# Mutating a nanobody against a YdhG-like protein

The target is a YdhG-like domain-containing protein from the Patescibacteria group, possibly just one domain of it. The binder is a 122-residue nanobody.

Target sequence: MKTYKDINEYIKAIPKEFSPKVKEMREISKKLVPRGVESIKYGMPTIELNGKNFIHFASMKGHLGFYPAPSGIKAVEEELKKKGISFSKGCIRFPYDKPLPVPLITKVIKFRLKEEKSK

Starting nanobody: QVQLQESGGGLVQAGGSLRLSCAASGNISSDSLMGWYRQAPGKERELVAGILSEGNIDYADSVKGRFTISRDNAKNTVYLQMNSLKPEDTAVYYCAVDLDGSGGFEGEDSYWGQGTQVTVSS

Structure prediction before any mutation:
């Protein structure tokens, strides 16, 4: 079992049918967080901001897992419930067979960016 | 609430093997992070291995190639197979769960076992 050096290596290692959503999430993250630094933490693609973990995402067996921190999930909780999008305290679950909800993801990331600026 | 119970520690000669197990009580989702830390006397606690899923695993450089982490979600159990053990692997090994996946095992939704001693004699 291998520790990934970077997100490129991670993408090469996962099943090909899952890589499109990981790539898409990566591109959304790069666009919204241009000062973010890519890394791998706990085996997950990670975007760091100001030397701290900001968001993670990971290819899971049945979905792409998006980890925007619990505060980011709480900020959009009502919309997640209304749209029937599965989530836990720290993870929003995006099925592989549906488009990523880019407006929702954008809202979450912008909330987290605002949160970081207030610190 | 999550309770963690480690087992499998003990005394072993250098070059030997041990398998640690950690059973979690309560609801552990498949998207929670599980892992193993260790702490030797006079040293800081360090991550040994973390697992989210089969394709999302991290190892400390010092154990890569010798230790294997695995997870059985049906049993809510995480395992650490430790091969080619060295005296420097001597430590208390702690099982950990991070329910939010982004807290790095340090938040309110992180849980720790009591630890199990591993002693590797020369």
């Amino acid at each position: 079992m291998k520790t990934y050096k970077d997100i490129n290596e991670y993408i090469k290692a996962i099943p090909k049918e899952f890589s499109p959503k990981v790539k898409e999430m990566r591109e959304i993250s790069k666009k919204l967080v241009p000062r973010g630094v890519e890394s791998i933490k706990y085996g997950m693609p990670t975007i760091e901001l100001n030397g701290k973990n900001f968001i993670h995402f990971a290819s899971m067996k049945g979905h792409l897992g998006f980890y925007p921190a619990p505060s980011g999930i709480k900020a959009v909780e009502e919309e997640l419930k209304k749209k029937g999008i599965s989530f836990s305290k720290g993870c929003i679950r995006f099925p592989y067979d549906k488009p990523l909800p880019v407006p929702l993801i954008t809202k979450v990331i912008k909330f987290r960016l605002k949160e970081e600026k207030s610190k | 609430q999550v309770q963690l119970q480690e087992s499998g520690g003990g005394l072993v000669q250098a070059g030997g093997s041990l398998r640690l197990s950690c059973a979690a009580s309560g609801n552990i989702s498949s998207d929670s992070l599980m892992g193993w830390y260790r702490q030797a006397p006079g040293k800081e606690r360090e991550l040994v291995a973390g697992i989210l899923s089969e394709g999302n695993i991290d190892y400390a450089d010092s154990v890569k190639g010798r230790f294997t982490i695995s997870r059985d979600n049906a049993k809510n159990t995480v395992y650490l197979q430790m091969n080619s053990l060295k005296p420097e692997d001597t430590a208390v090994y702690y099982c950990a769960v991070d329910l939010d996946g982004s807290g790095g095992f340090e938040g309110e939704d992180s849980y720790w076992g009591q630890g199990t001693q591993v002693t590797v004699s020369s």

The target site spans strands (M44, H56, S59, M60, Y67, R93), helices (Y10, F18, P70) and loops (Y4, P15, Y42, S88 to C91). Numbering is sequential along each chain, with no antibody scheme, and all mutations are in the nanobody. Every structure here, and every gain, loss or tie, is computed rather than measured.

## 1. Y59->S + G101->E

With Y59->S + G101->E, predicted affinity is far lower than for the starting design. Before the change, Y59 in CDR2 rests against target M1, and G101 in CDR3 grazes target M44, H56 and Y67. The candidate has no reliable pose. Burying a charge in that largely nonpolar patch may be costly, but losing the tyrosine could matter too.

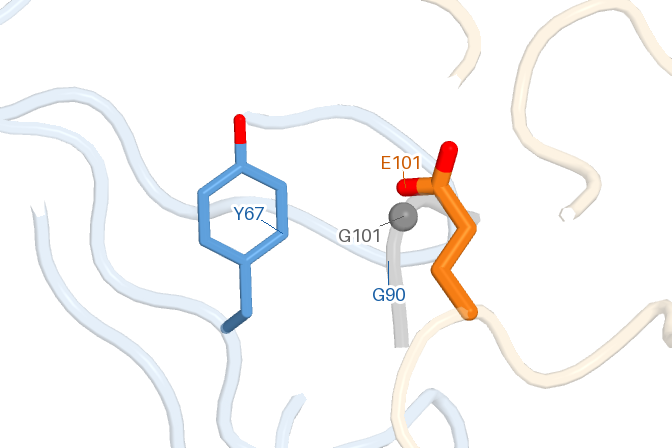
G101->E near target Y67 and G90, with the old side chain gray, the new one orange and target residues blue. Dashes in these pictures mark polar contacts in a single prediction; only those that persist from model to model count as bonds in the text.

## 2. L33->R + G55->S

The predicted effect of L33->R + G55->S is neutral. In CDR1, arginine leans on target Y42 as leucine does, and in CDR2, serine preserves the backbone hydrogen bond to target Y4. Nanobody D31 adds contacts with target H63 and R93, to no evident benefit. The starting design stays.

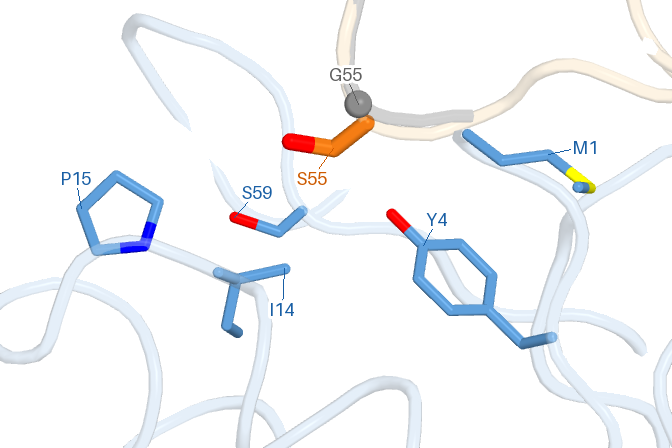
G55->S beside target Y4, I14, P15 and S59.

## 3. M34->F + I57->T

M34->F + I57->T scores far below the starting design and is dropped. Originally, I57 in CDR2 touches target M1, while M34 in CDR1 has no stable target contact. No dependable pose emerges. Position 34 usually faces a nanobody's core, where phenylalanine might disturb the loops, but the pair leaves the cause open.

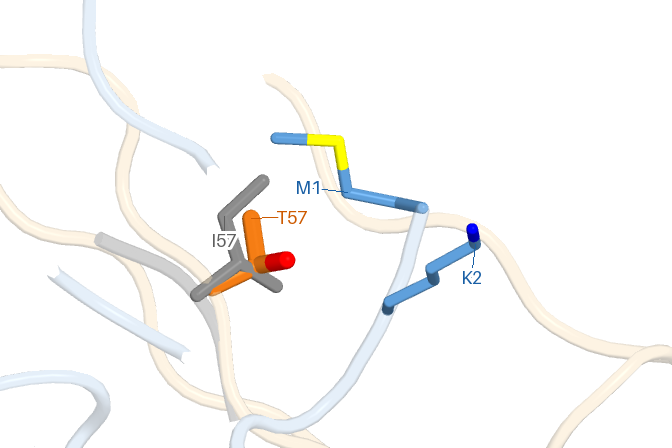
I57->T near target M1 and K2, with the variant overlaid on the earlier design's pose.

## 4. N56->D

N56->D ranks far lower than the starting design. The CDR2 asparagine lies against target Y10 and hydrogen-bonds to both Y10 and the S59 backbone. With aspartate, the complex cannot be placed confidently. The shapes are nearly identical, so losing a hydrogen-bond donor or adding a charge is the likely problem. Asparagine stays.

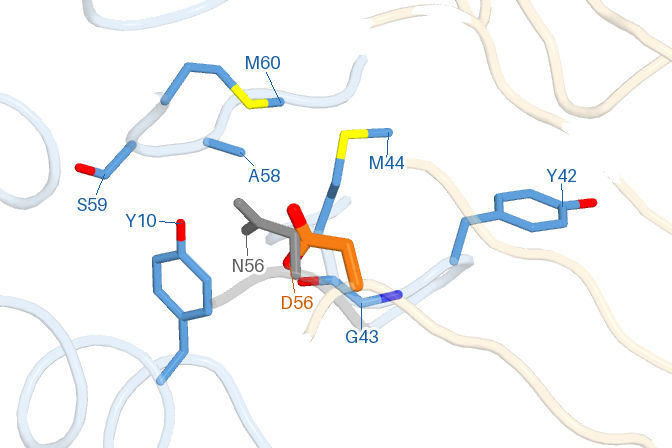
N56->D among target Y10, M44, A58, S59 and M60.

## 5. G55->Y + D58->G

Predicted affinity is far higher with G55->Y + D58->G, which becomes the best design so far. Y55 keeps the backbone bond to target Y4 and reaches P15 and F18, nonpolar surface that glycine leaves unused. Also in CDR2, G58 gives up aspartate's contact with target Y42 and only skims the area. The new hydrophobic packing is a plausible source of the gain, though neither mutation is tested alone.

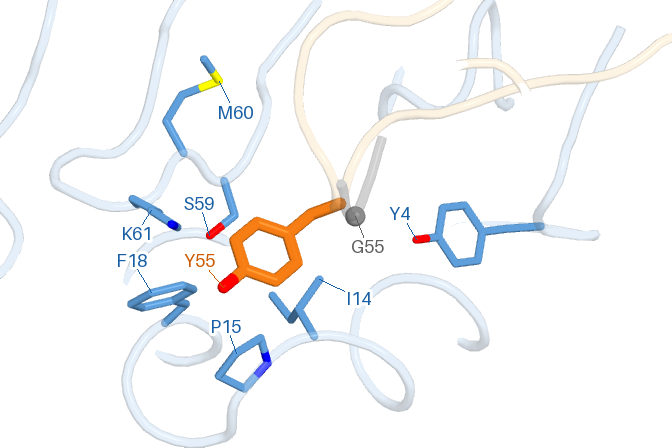
G55->Y with target Y4, P15, F18 and M60.

## 6. S102->G + F105->L

S102->G + F105->L scores level with the best design so far and is not kept. In CDR3, G102 replaces serine's glancing contacts with a backbone hydrogen bond to target H56. L105 covers target Y42, as phenylalanine does, and adds a backbone bond to it. An aromatic ring seems optional here.

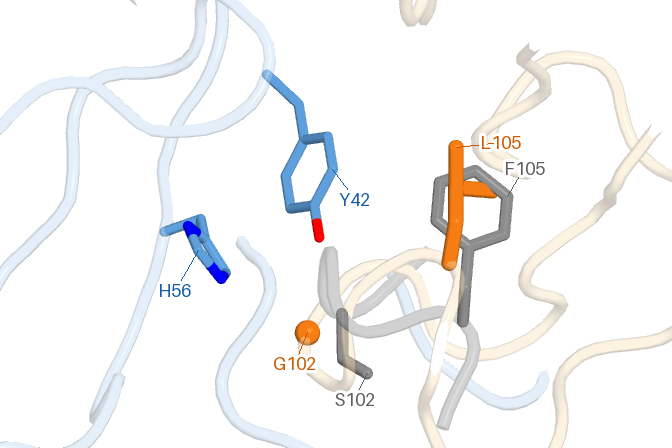
S102->G + F105->L with target Y42 and H56.

## 7. I57->T + S102->T

Predicted affinity is essentially unchanged by I57->T + S102->T, so neither carries forward. T57 loses the backbone hydrogen bond that I57 now makes to target T3, while T102 gains one to target N53. Threonine's apparent tolerance at 57 makes M34->F the likelier cause in candidate 3, although the surrounding design differs.

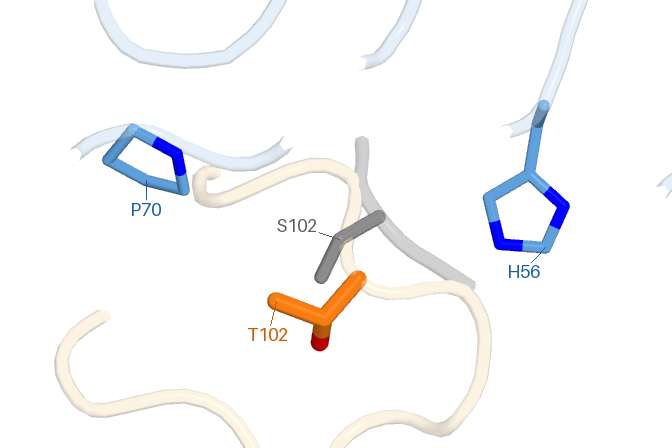
S102->T near target H56 and P70.

## 8. D100->A

D100->A has a positive predicted effect and gives a new best design so far. Both aspartate and alanine sit against target P70 at this CDR3 position, and nanobody D31 recovers its hydrogen bond to target S88. Removing a charge beside proline's nonpolar ring probably lowers the cost of shedding water.

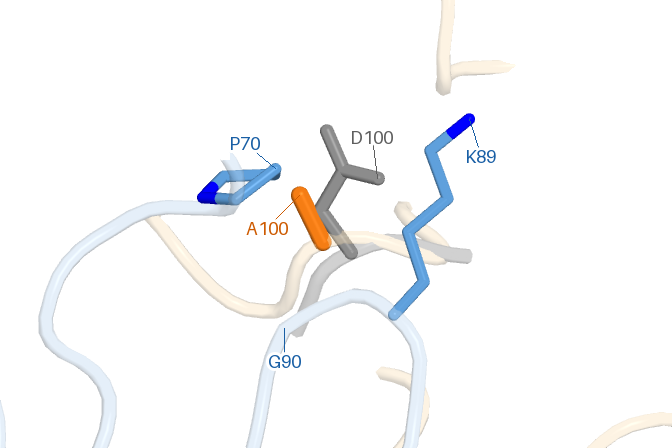
D100->A beside target P70, K89 and G90.

## 9. D31->R + L52->Q

D31->R + L52->Q ranks far lower than the best design so far and is discarded. In CDR1, D31 forms a salt bridge with target R93, hydrogen-bonds to S88 and, through its backbone, to Y67. In CDR2, L52 nestles against target M44, M60 and Y67. The candidate has no trustworthy pose. Arginine could repel R93, and glutamine brings polarity to a greasy patch; either might be enough.

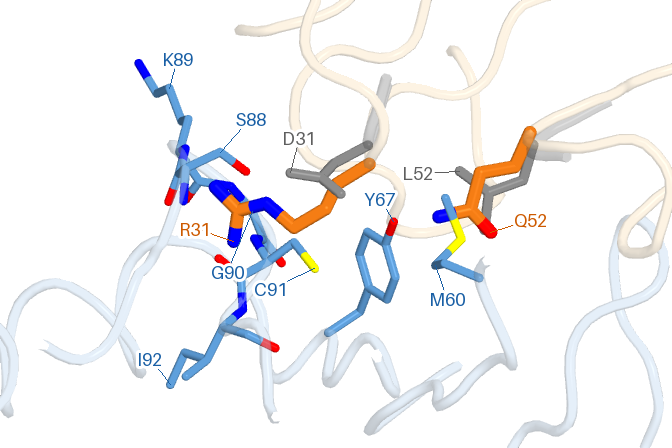
D31->R + L52->Q near target M60, Y67, S88 and C91, with the variant overlaid on the earlier design's pose.

## 10. L52->Y + G58->P

The predicted effect of L52->Y + G58->P is strongly negative, and the pair is dropped. Y52 keeps target M44 and M60 but loses Y67, and nanobody S53 loses M60. P58 presses on target Y42 and G43, which glycine only brushes. Tyrosine may be too bulky, or proline may constrain the backbone unfavorably.

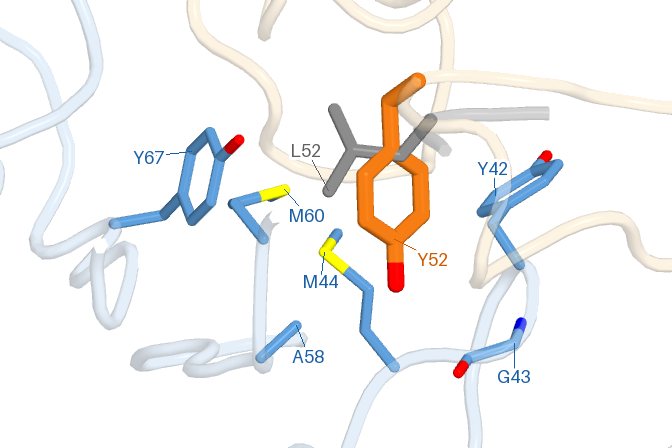
L52->Y among target Y42, M44, M60 and Y67.

## 11. G101->L + E108->P

G101->L + E108->P scores above the best design so far and replaces it. Leucine settles against target M44, H56 and Y67, which glycine hardly reaches. Position 108, also in CDR3, has no lasting target contact before or after. Nanobody A100 gains target K89 and S102 gains P70, while the S102 backbone bond to H56 and the Y59 contact with M1 disappear. Filling the nonpolar patch probably helps, though proline could also stiffen the loop.

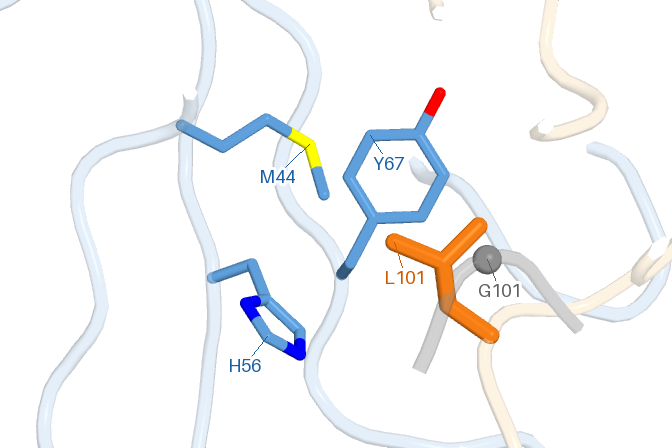
G101->L with target M44, H56 and Y67.

## 12. G104->T + D109->S

Predicted affinity is lower with G104->T + D109->S, so both are set aside. In CDR3, T104 turns a faint contact with target Y42 into a firmer one, but S109 loses aspartate's salt bridge and packing with target K89. The missing charge pair may explain the drop, as may the loss of a flexible glycine.

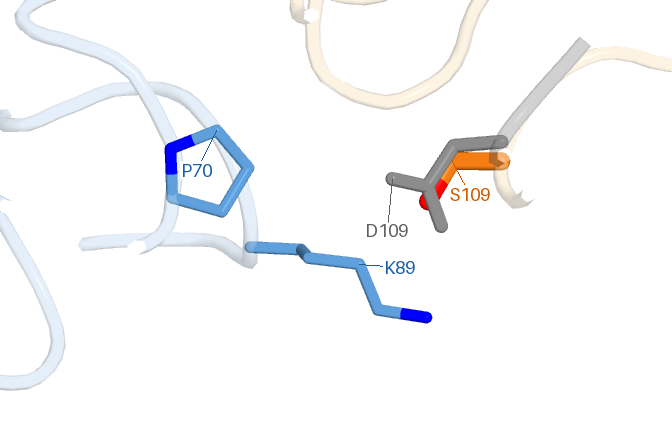
D109->S near target P70 and K89.

## 13. Y55->L + I57->M

Y55->L + I57->M ranks alongside the best design so far, which stays. L55 holds the backbone bond to target Y4 and the packing on P15 and F18, trading M60 for S59. M57 loses the backbone bond to target T3, while nanobody Y59 regains M1. Position 55 appears to need hydrophobic bulk more than tyrosine specifically.

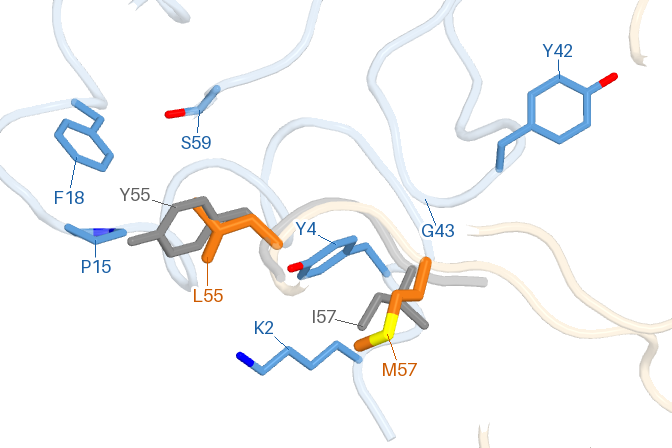
Y55->L + I57->M with target K2, Y4, P15, F18 and Y42.

## 14. N56->Y + D109->G

N56->Y + D109->G scores far below the best design so far and is not kept. Y56 retains asparagine's hydrogen bonds and spreads onto target G43, A58 and M60, but the pose shifts. Nanobody Y55 loses target Y4 and P15, and S53 loses M60. G109 gives up the salt bridge with target K89, although nanobody L99 now touches that lysine. The large ring may push CDR2 out of place, with the lost bridge possibly contributing.

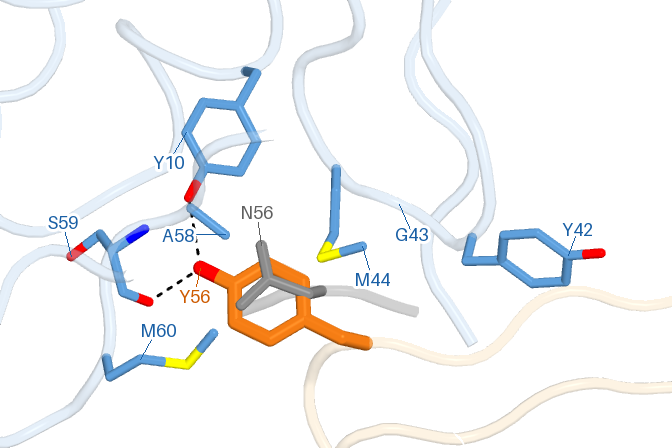
N56->Y among target Y10, G43, M44, A58 and M60.

## 15. G58->D + A100->Y

The predicted effect of G58->D + A100->Y is neutral, and neither is retained. D58 meets target K2 and Y42, which glycine hardly engages. Y100 keeps alanine's contact with target K89 and adds G90, while nanobody D109 loses its packing and salt bridge with K89. That bridge may therefore be replaceable. Restoring D58 without evident cost also points toward Y55 as the source of candidate 5's gain.

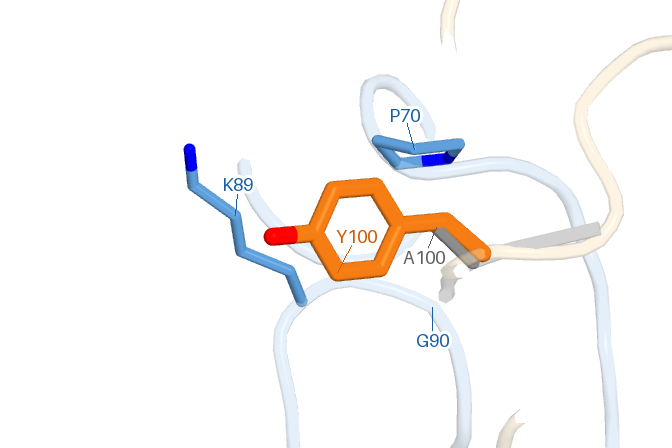
A100->Y beside target P70, K89 and G90.

## What this target wants

The best design overall is candidate 11, carrying G55->Y + D58->G + D100->A + G101->L + E108->P. Its predicted affinity is far higher than the starting design's, and its modelled interface is confident.

Final nanobody: QVQLQESGGGLVQAGGSLRLSCAASGNISSDSLMGWYRQAPGKERELVAGILSEYNIGYADSVKGRFTISRDNAKNTVYLQMNSLKPEDTAVYYCAVDLALSGGFEGPDSYWGQGTQVTVSS

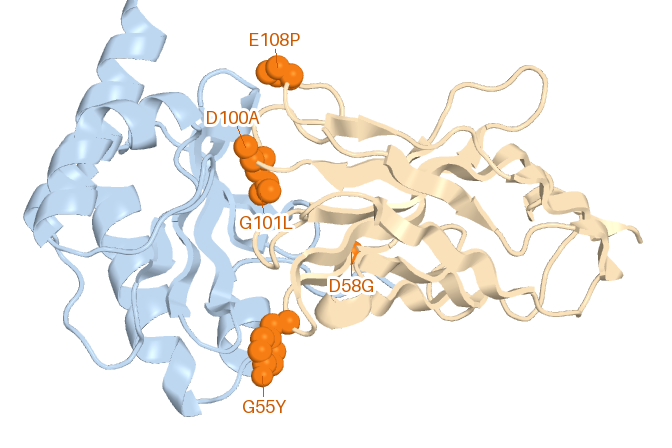
The whole final complex, with the target pale blue, the nanobody pale orange and side chains that differ from the start as orange spheres.

The predictions favor hydrophobic coverage: tyrosine or leucine at nanobody position 55 against target P15 and F18, and leucines at 52 and 101 around target M44 and Y67. Position 100 does better uncharged, with alanine sufficient. Target Y42 accepts phenylalanine or leucine at 105, and positions 57 and 102 seem permissive.

They also favor keeping nanobody N56 for target Y10 and the S59 backbone, D31 for target R93 and S88, and, less certainly, D109 for target K89.

The clearest substitution to avoid is aspartate at 56. Arginine at 31, phenylalanine at 34, glutamine or tyrosine at 52, tyrosine at 56, proline at 58, serine at 59 and glutamate at 101 are also suspect, though each appears only in a pair. Extra contacts alone do not ensure higher predicted affinity, especially when neighboring ones are lost.